Client: The target is the ATP-PPase domain of glutamine-hydrolyzing GMP synthase from Tropheryma whipplei: WDPEQTICGTVDSIRKTVGCKRVLCALSGGVDSVVAATLTHRAIGDRLRCVFVDHGLLRLNEREQVEEYCSSLGLNVSTYDASDCFLSALSGIRDSEQKRKVIGREFIACFSKLQERFDIKPHFLLQGTLYPDLVESGATPGGATIKSHHNVGGLSDNLGFELLEPLKYLFKDEVRKIGLQLGIPKHIVHR

The starting minibinder is: SEEARARAIIAFVFFMAFLQMLQRLAEMTGDREYYARVGEDTAKEVHKESGIPLEYLREVASRYQ

Backbone model:
Amino acid sequence: WDPEQTICGTVDSIRKTVGCKRVLCALSGGVDSVVAATLTHRAIGDRLRCVFVDHGLLRLNEREQVEEYCSSLGLNVSTYDASDCFLSALSGIRDSEQKRKVIGREFIACFSKLQERFDIKPHFLLQGTLYPDLVESGATPGGATIKSHHNVGGLSDNLGFELLEPLKYLFKDEVRKIGLQLGIPKHIVHR
Amino acid sequence: SEEARARAIIAFVFFMAFLQMLQRLAEMTGDREYYARVGEDTAKEVHKESGIPLEYLREVASRYQ
Repeated sequence: WDPEQTICGTVDSIRKTVGCKRVLCALSGGVDSVVAATLTHRAIGDRLRCVFVDHGLLRLNEREQVEEYCSSLGLNVSTYDASDCFLSALSGIRDSEQKRKVIGREFIACFSKLQERFDIKPHFLLQGTLYPDLVESGATPGGATIKSHHNVGGLSDNLGFELLEPLKYLFKDEVRKIGLQLGIPKHIVHR
Repeated sequence: SEEARARAIIAFVFFMAFLQMLQRLAEMTGDREYYARVGEDTAKEVHKESGIPLEYLREVASRYQ
């Protein structure tokens, strides 16, 4: 197994799949998300838009770390502050039935307001899905267990939008090796 | 339509961010059942707004429980 050959093949596959269309990526700051975004950026450049949503319960300095790291990779990252809106939707009465009905409607109101600030119309959603993530069985992350599962693809076929999942045939250790080959710092690749 | 596709993608992104927040609240409070139900009711609203199949949204929500 050769990480450079896998990188080149993945980049070519992304270019072929995406064509001239646009891709949105929800950044999480995890190695999978970052490797997927870096490969996609290499393939399509600025037709990839990365989004970081601050939901209000981020870890200390997490927003700054994501912004700084992604900037160093040349990723086009937009940050959306949903913290006040999401926290407001969840505050108040604890009656579970009444509160749940209100929360769901408040989420939609929050989403509609934040959506007005989007300046692109994506065709694909990029996800850093790995092969074990496609299988709901008890496959251990980092283990050598390989399972073939066709059911997840059937669920995603009816979404009304396209998923771009360039890592879905890979395991975590392969993604980490690719990350190192791409020049992603070791402290991000390993955590 | 292109507008509907774009709206669905963006709705899904914010839904995932909201699920991450619910997961952290469940961890902080210990009330996993309550926040799982909030996630389910939010998935129903996202389905109505975006047309994304409810079964898919439920599968996604289960990853945060």

Consultant: All structures and binding effects here come from a prediction model, not from laboratory measurement.

Client: What do the binder substitutions M21H and P53Y do?

Consultant: They are predicted to weaken binding, so the starting design remains the parent. In helix 1, H21 gains a hydrogen bond to the target's H55 backbone but loses methionine's contact with L90. In the binder's loop, Y53 trades packing against target N158 for a bond to its backbone. Histidine may be too polar for its largely hydrophobic site, though either substitution could be responsible.

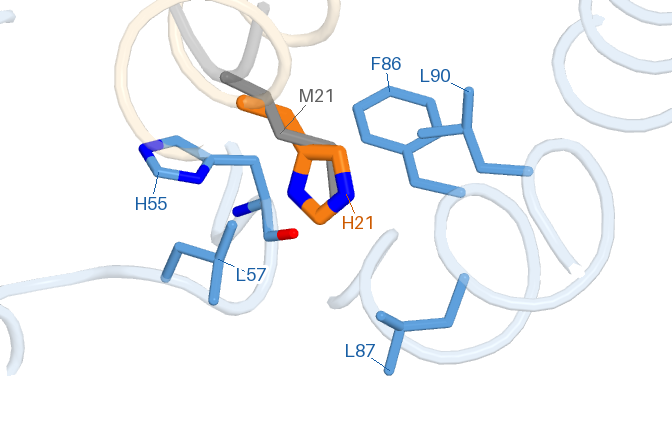
M21H, with the old side chain gray, the new one orange, and target H55, L57, F86, L87 and L90 blue. Only one of the repeated predictions is pictured each time, with dashes for its possible hydrogen bonds; the text follows the consensus of the predictions, so the two can differ.

Client: What about F12L, R37E and Y56F?

Consultant: The set is predicted to be neutral and is not kept. L12 still touches target L125 and F161. In helix 2, E37 replaces a like-charge pairing with a salt bridge to target R100. In helix 3, F56 leaves target L155 for S148, H149 and L163. The better charge match brings no net gain in this combination.

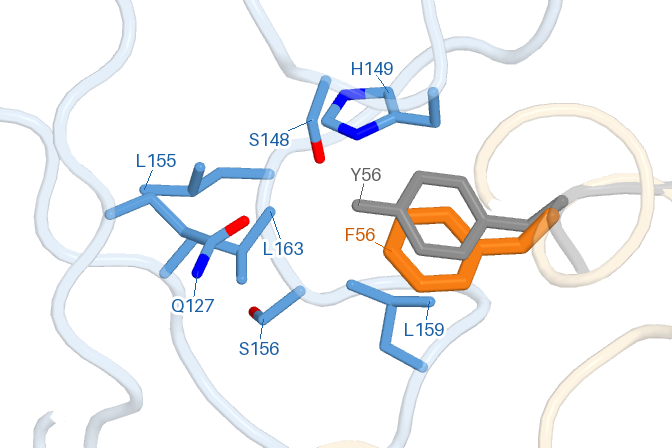
Y56F with target S148, H149, L155, L159 and L163.

Client: And E49V with I52F?

Consultant: Predicted affinity is about the same, so the parent stays. V49 touches target I108, as the glutamate does. Loop residue F52 adds target L125, L155 and L159, but binder A8 and F12 lose target F161, perhaps offsetting that.

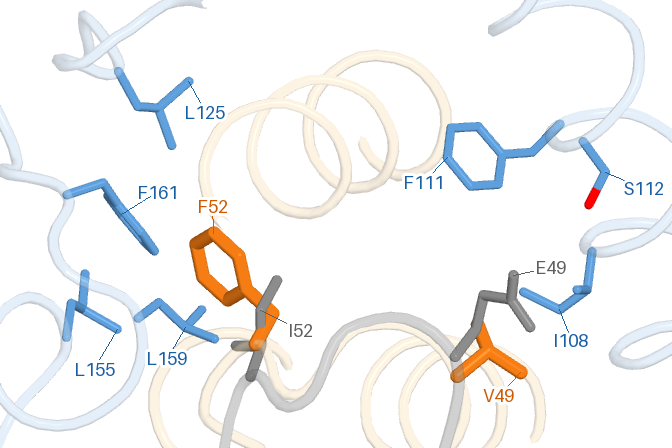
I52F and E49V with target I108, L125, L155, L159 and F161.

Client: How do V38S and P53F fare?

Consultant: This design is less likely to bind, by the model, and is dropped. The smaller, polar S38 keeps target I103 but loses R100, while F53 exchanges target L159 for L155. Both designs with an aromatic at binder position 53 fare worse, so the loop may dislike bulky rings, but neither isolates that change.

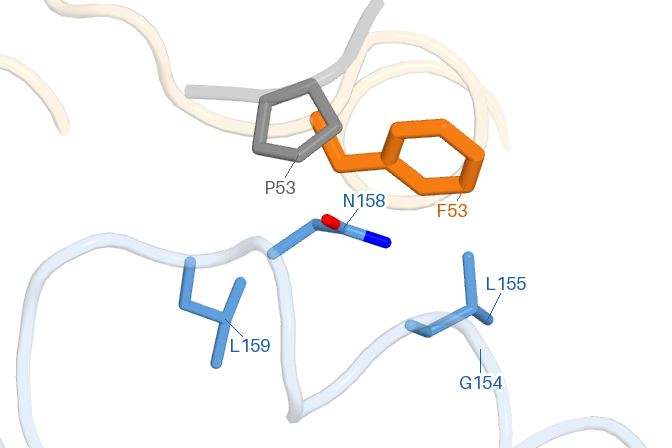
P53F with target L155, N158 and L159.

Client: What happens with I10Y, R37E and Y56F?

Consultant: They are predicted to improve binding slightly, making this the parent. In helix 1, Y10 gives up target Q115, reaches L24 and P122, and hydrogen-bonds to the I120 backbone. E37 pairs with target R100, and F56 adds target L130, V152 and S156. Those two substitutions also appear in a neutral design, which hints, without proof, that the ring at position 10 fills its pocket better than isoleucine.

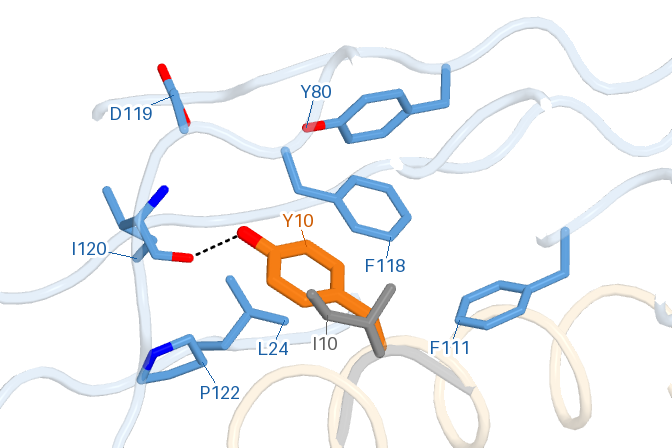
I10Y with target L24, F111, F118, I120 and P122.

Client: And R7A with A11M?

Consultant: Predicted affinity is higher, and both carry forward. A7 only grazes target F111, where the arginine rests, while M11 keeps alanine's contact with F111 and extends to target I108. Fuller coverage of this hydrophobic patch is a plausible reason, though the two effects cannot be separated.

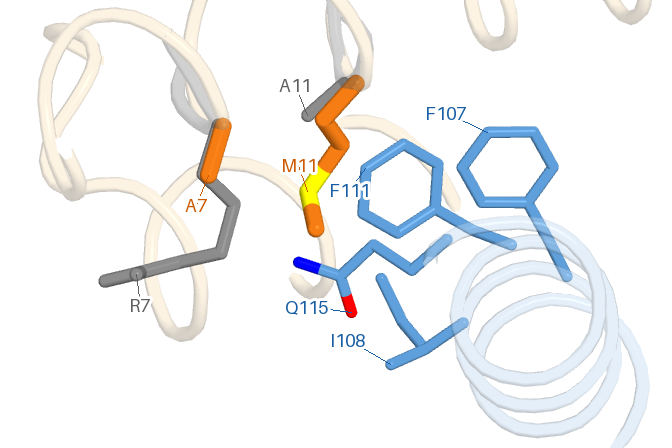
A11M and R7A with target F107, I108, F111 and Q115.

Client: What do Q20R and E59Q do?

Consultant: They leave predicted binding about unchanged, and the parent stands. Binder position 20 swaps target H55 for S28, and position 59 scarcely meets the target with either side chain.

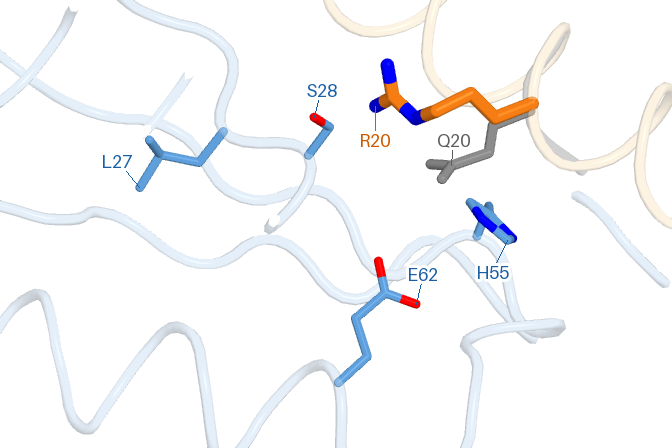
Q20R with target S28, H55 and E62.

Client: How about I9F and R24L?

Consultant: This pair is predicted to impair binding severely and is discarded. I9 nestles among target L24, P122 through L125, and F161. F9 loses L125, and its rigid ring may fit poorly. L24 in the binder still touches target L57 but lacks arginine's hydrogen bond to that backbone and its salt bridge to target E62. Either change could matter.

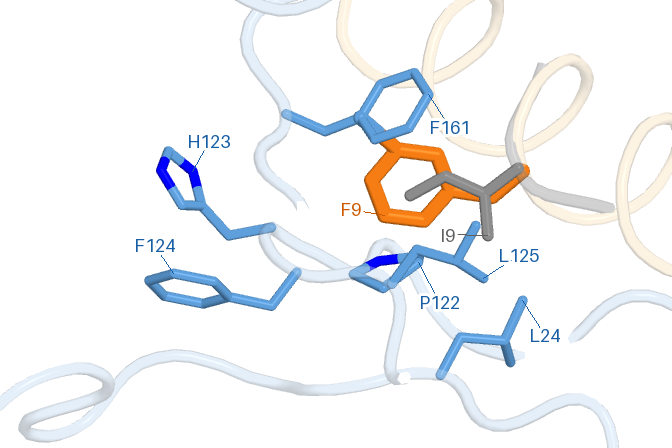
I9F with target L24, P122, H123, F124, L125 and F161.

Client: What comes of Y10E, L54E and R63Q?

Consultant: Predicted affinity is far lower, so none is kept. E10 loses target L24, I120 and P122 and puts a charge against F111 and F118, probably a costly place to shed water. Binder position 54 has no stable target contact either way, while Q63 loses a hydrogen bond to the target's L130 backbone. Position 10 is the likeliest cause, though it is not tested alone.

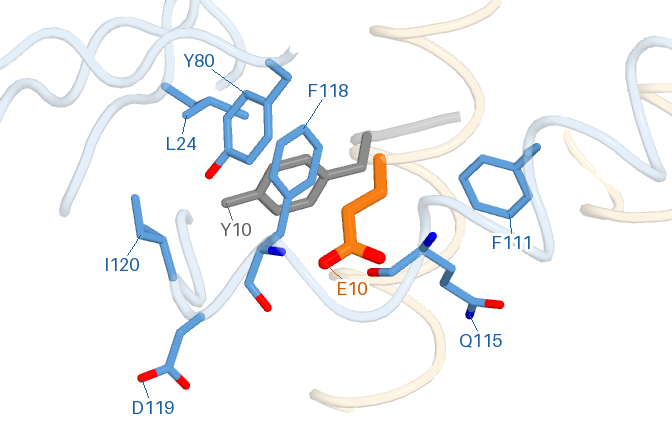
Y10E with target L24, F111, F118 and I120.

Client: And R24E with E55L?

Consultant: The design is about as likely to bind, by the model, and the parent is retained. E24 forms a salt bridge with target R59 but gives up arginine's bonds to target E62 and L57, possibly an even trade. Position 55 only brushes target L155 in both versions.

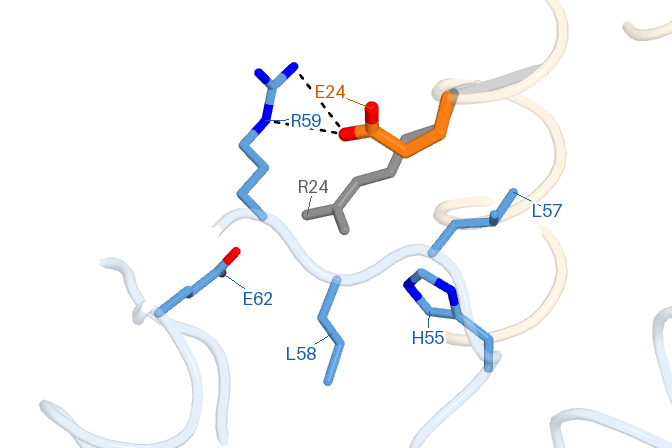
R24E with target H55, L57, R59 and E62.

Client: What about Y10F and F12L?

Consultant: Together they are predicted to strengthen binding, and this design becomes the parent. F10 loses the hydrogen bond to target I120 but keeps tyrosine's packing and adds target Y80. L12 holds the same target partners, L125 and F161, and binder F15 now meets target F107. Helix 1 may sit more snugly, but neither substitution earns the credit alone.

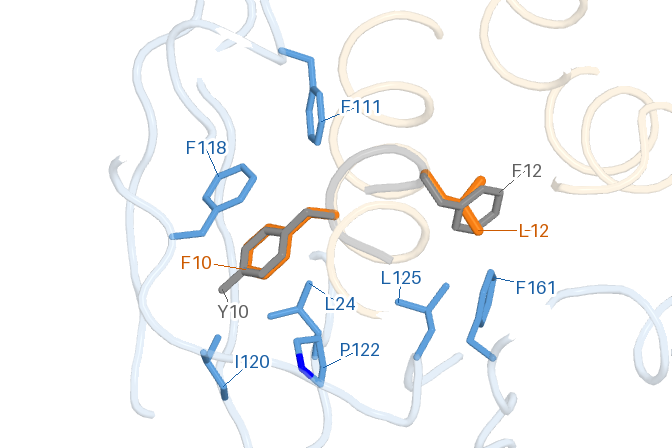
Y10F and F12L with target L24, F111, F118, I120, L125 and F161.

Client: How does F10Y fare with P53Q?

Consultant: The pair is predicted to be neutral and is not adopted. Y10 loses target Y80 while hydrogen-bonding to D119 and I120. Q53 leaves target N158 and L159 for the L155 backbone. Phenylalanine is therefore not clearly preferable to tyrosine at position 10.

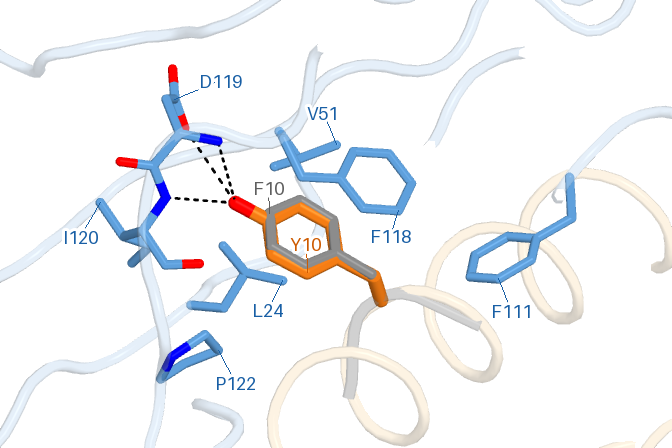
F10Y with target F111, F118, D119 and I120.

Client: And I9M with F10H?

Consultant: Predicted affinity hardly moves, so the parent stays. The flexible M9 keeps isoleucine's target partners except H123. H10 retains target L24, F111 and F118 but loses Y80, I120 and P122. The contacts do not explain why those losses cost so little.

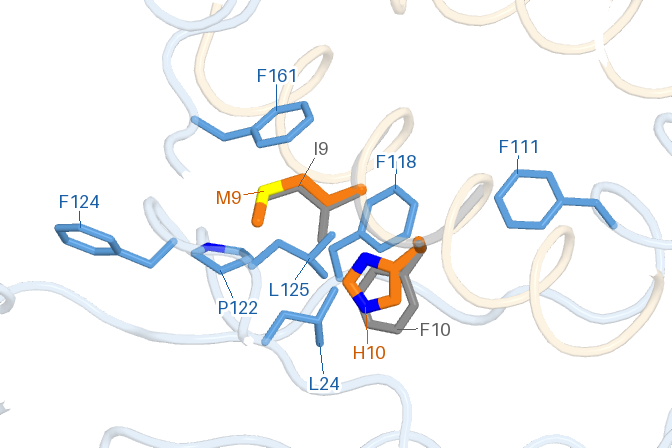
I9M and F10H with target L24, F111, F118, L125 and F161.

Client: What do M11L, Q20E and V38I do?

Consultant: They are predicted to be neutral and are not carried forward. L11 covers target I108 and F111 and adds F107. E20 hydrogen-bonds to target H55 but lies near the like-charged E62, and I38 keeps target I103 while losing R100. Gains and losses may cancel.

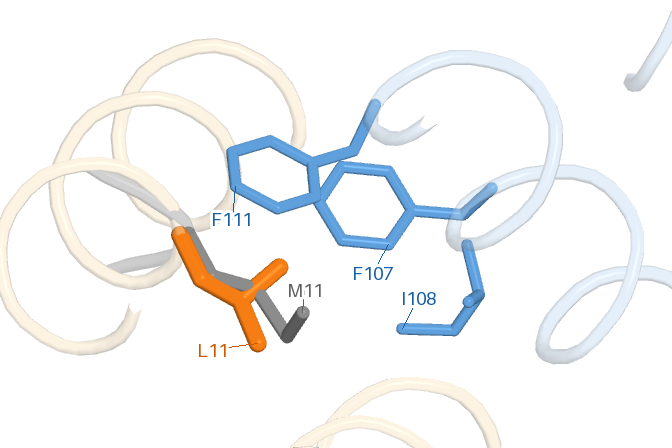
M11L with target F107, I108 and F111.

Client: Which design is best overall?

Consultant: The one carrying R7A, I10F, A11M, F12L, R37E and Y56F. It is far more likely to bind than the start, by the model, and its interface is predicted with confidence: SEEARAAAIFMLVFFMAFLQMLQRLAEMTGDREYYAEVGEDTAKEVHKESGIPLEFLREVASRYQ

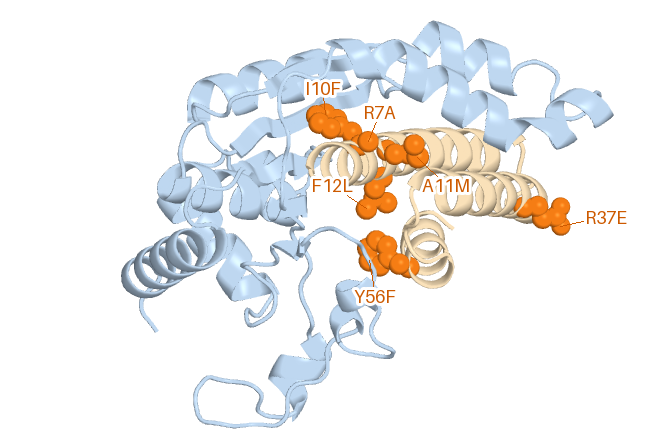
The final complex, with the target pale blue, the binder pale orange and the substituted side chains as orange spheres.

Client: What does this target want from a binder?

Consultant: The predictions favor a hydrophobic face on helix 1. Binder I9 and L12 cover target L125 and F161, an uncharged ring at position 10 sits against target F111 and F118, and methionine or leucine at 11 reaches target I108. Binder F14 and F18, never varied, lie against target F107, and M21 extends the face to target L57, F86 and L90. Around it, binder E37 and D41 pair with target R100, though their individual worth is untested.

The predictions argue against a negative charge at binder position 10, aromatics at 9 or 53, polar residues at 21 or 38, and leucine at 24. Each warning comes from a design with several substitutions, so each remains an inference.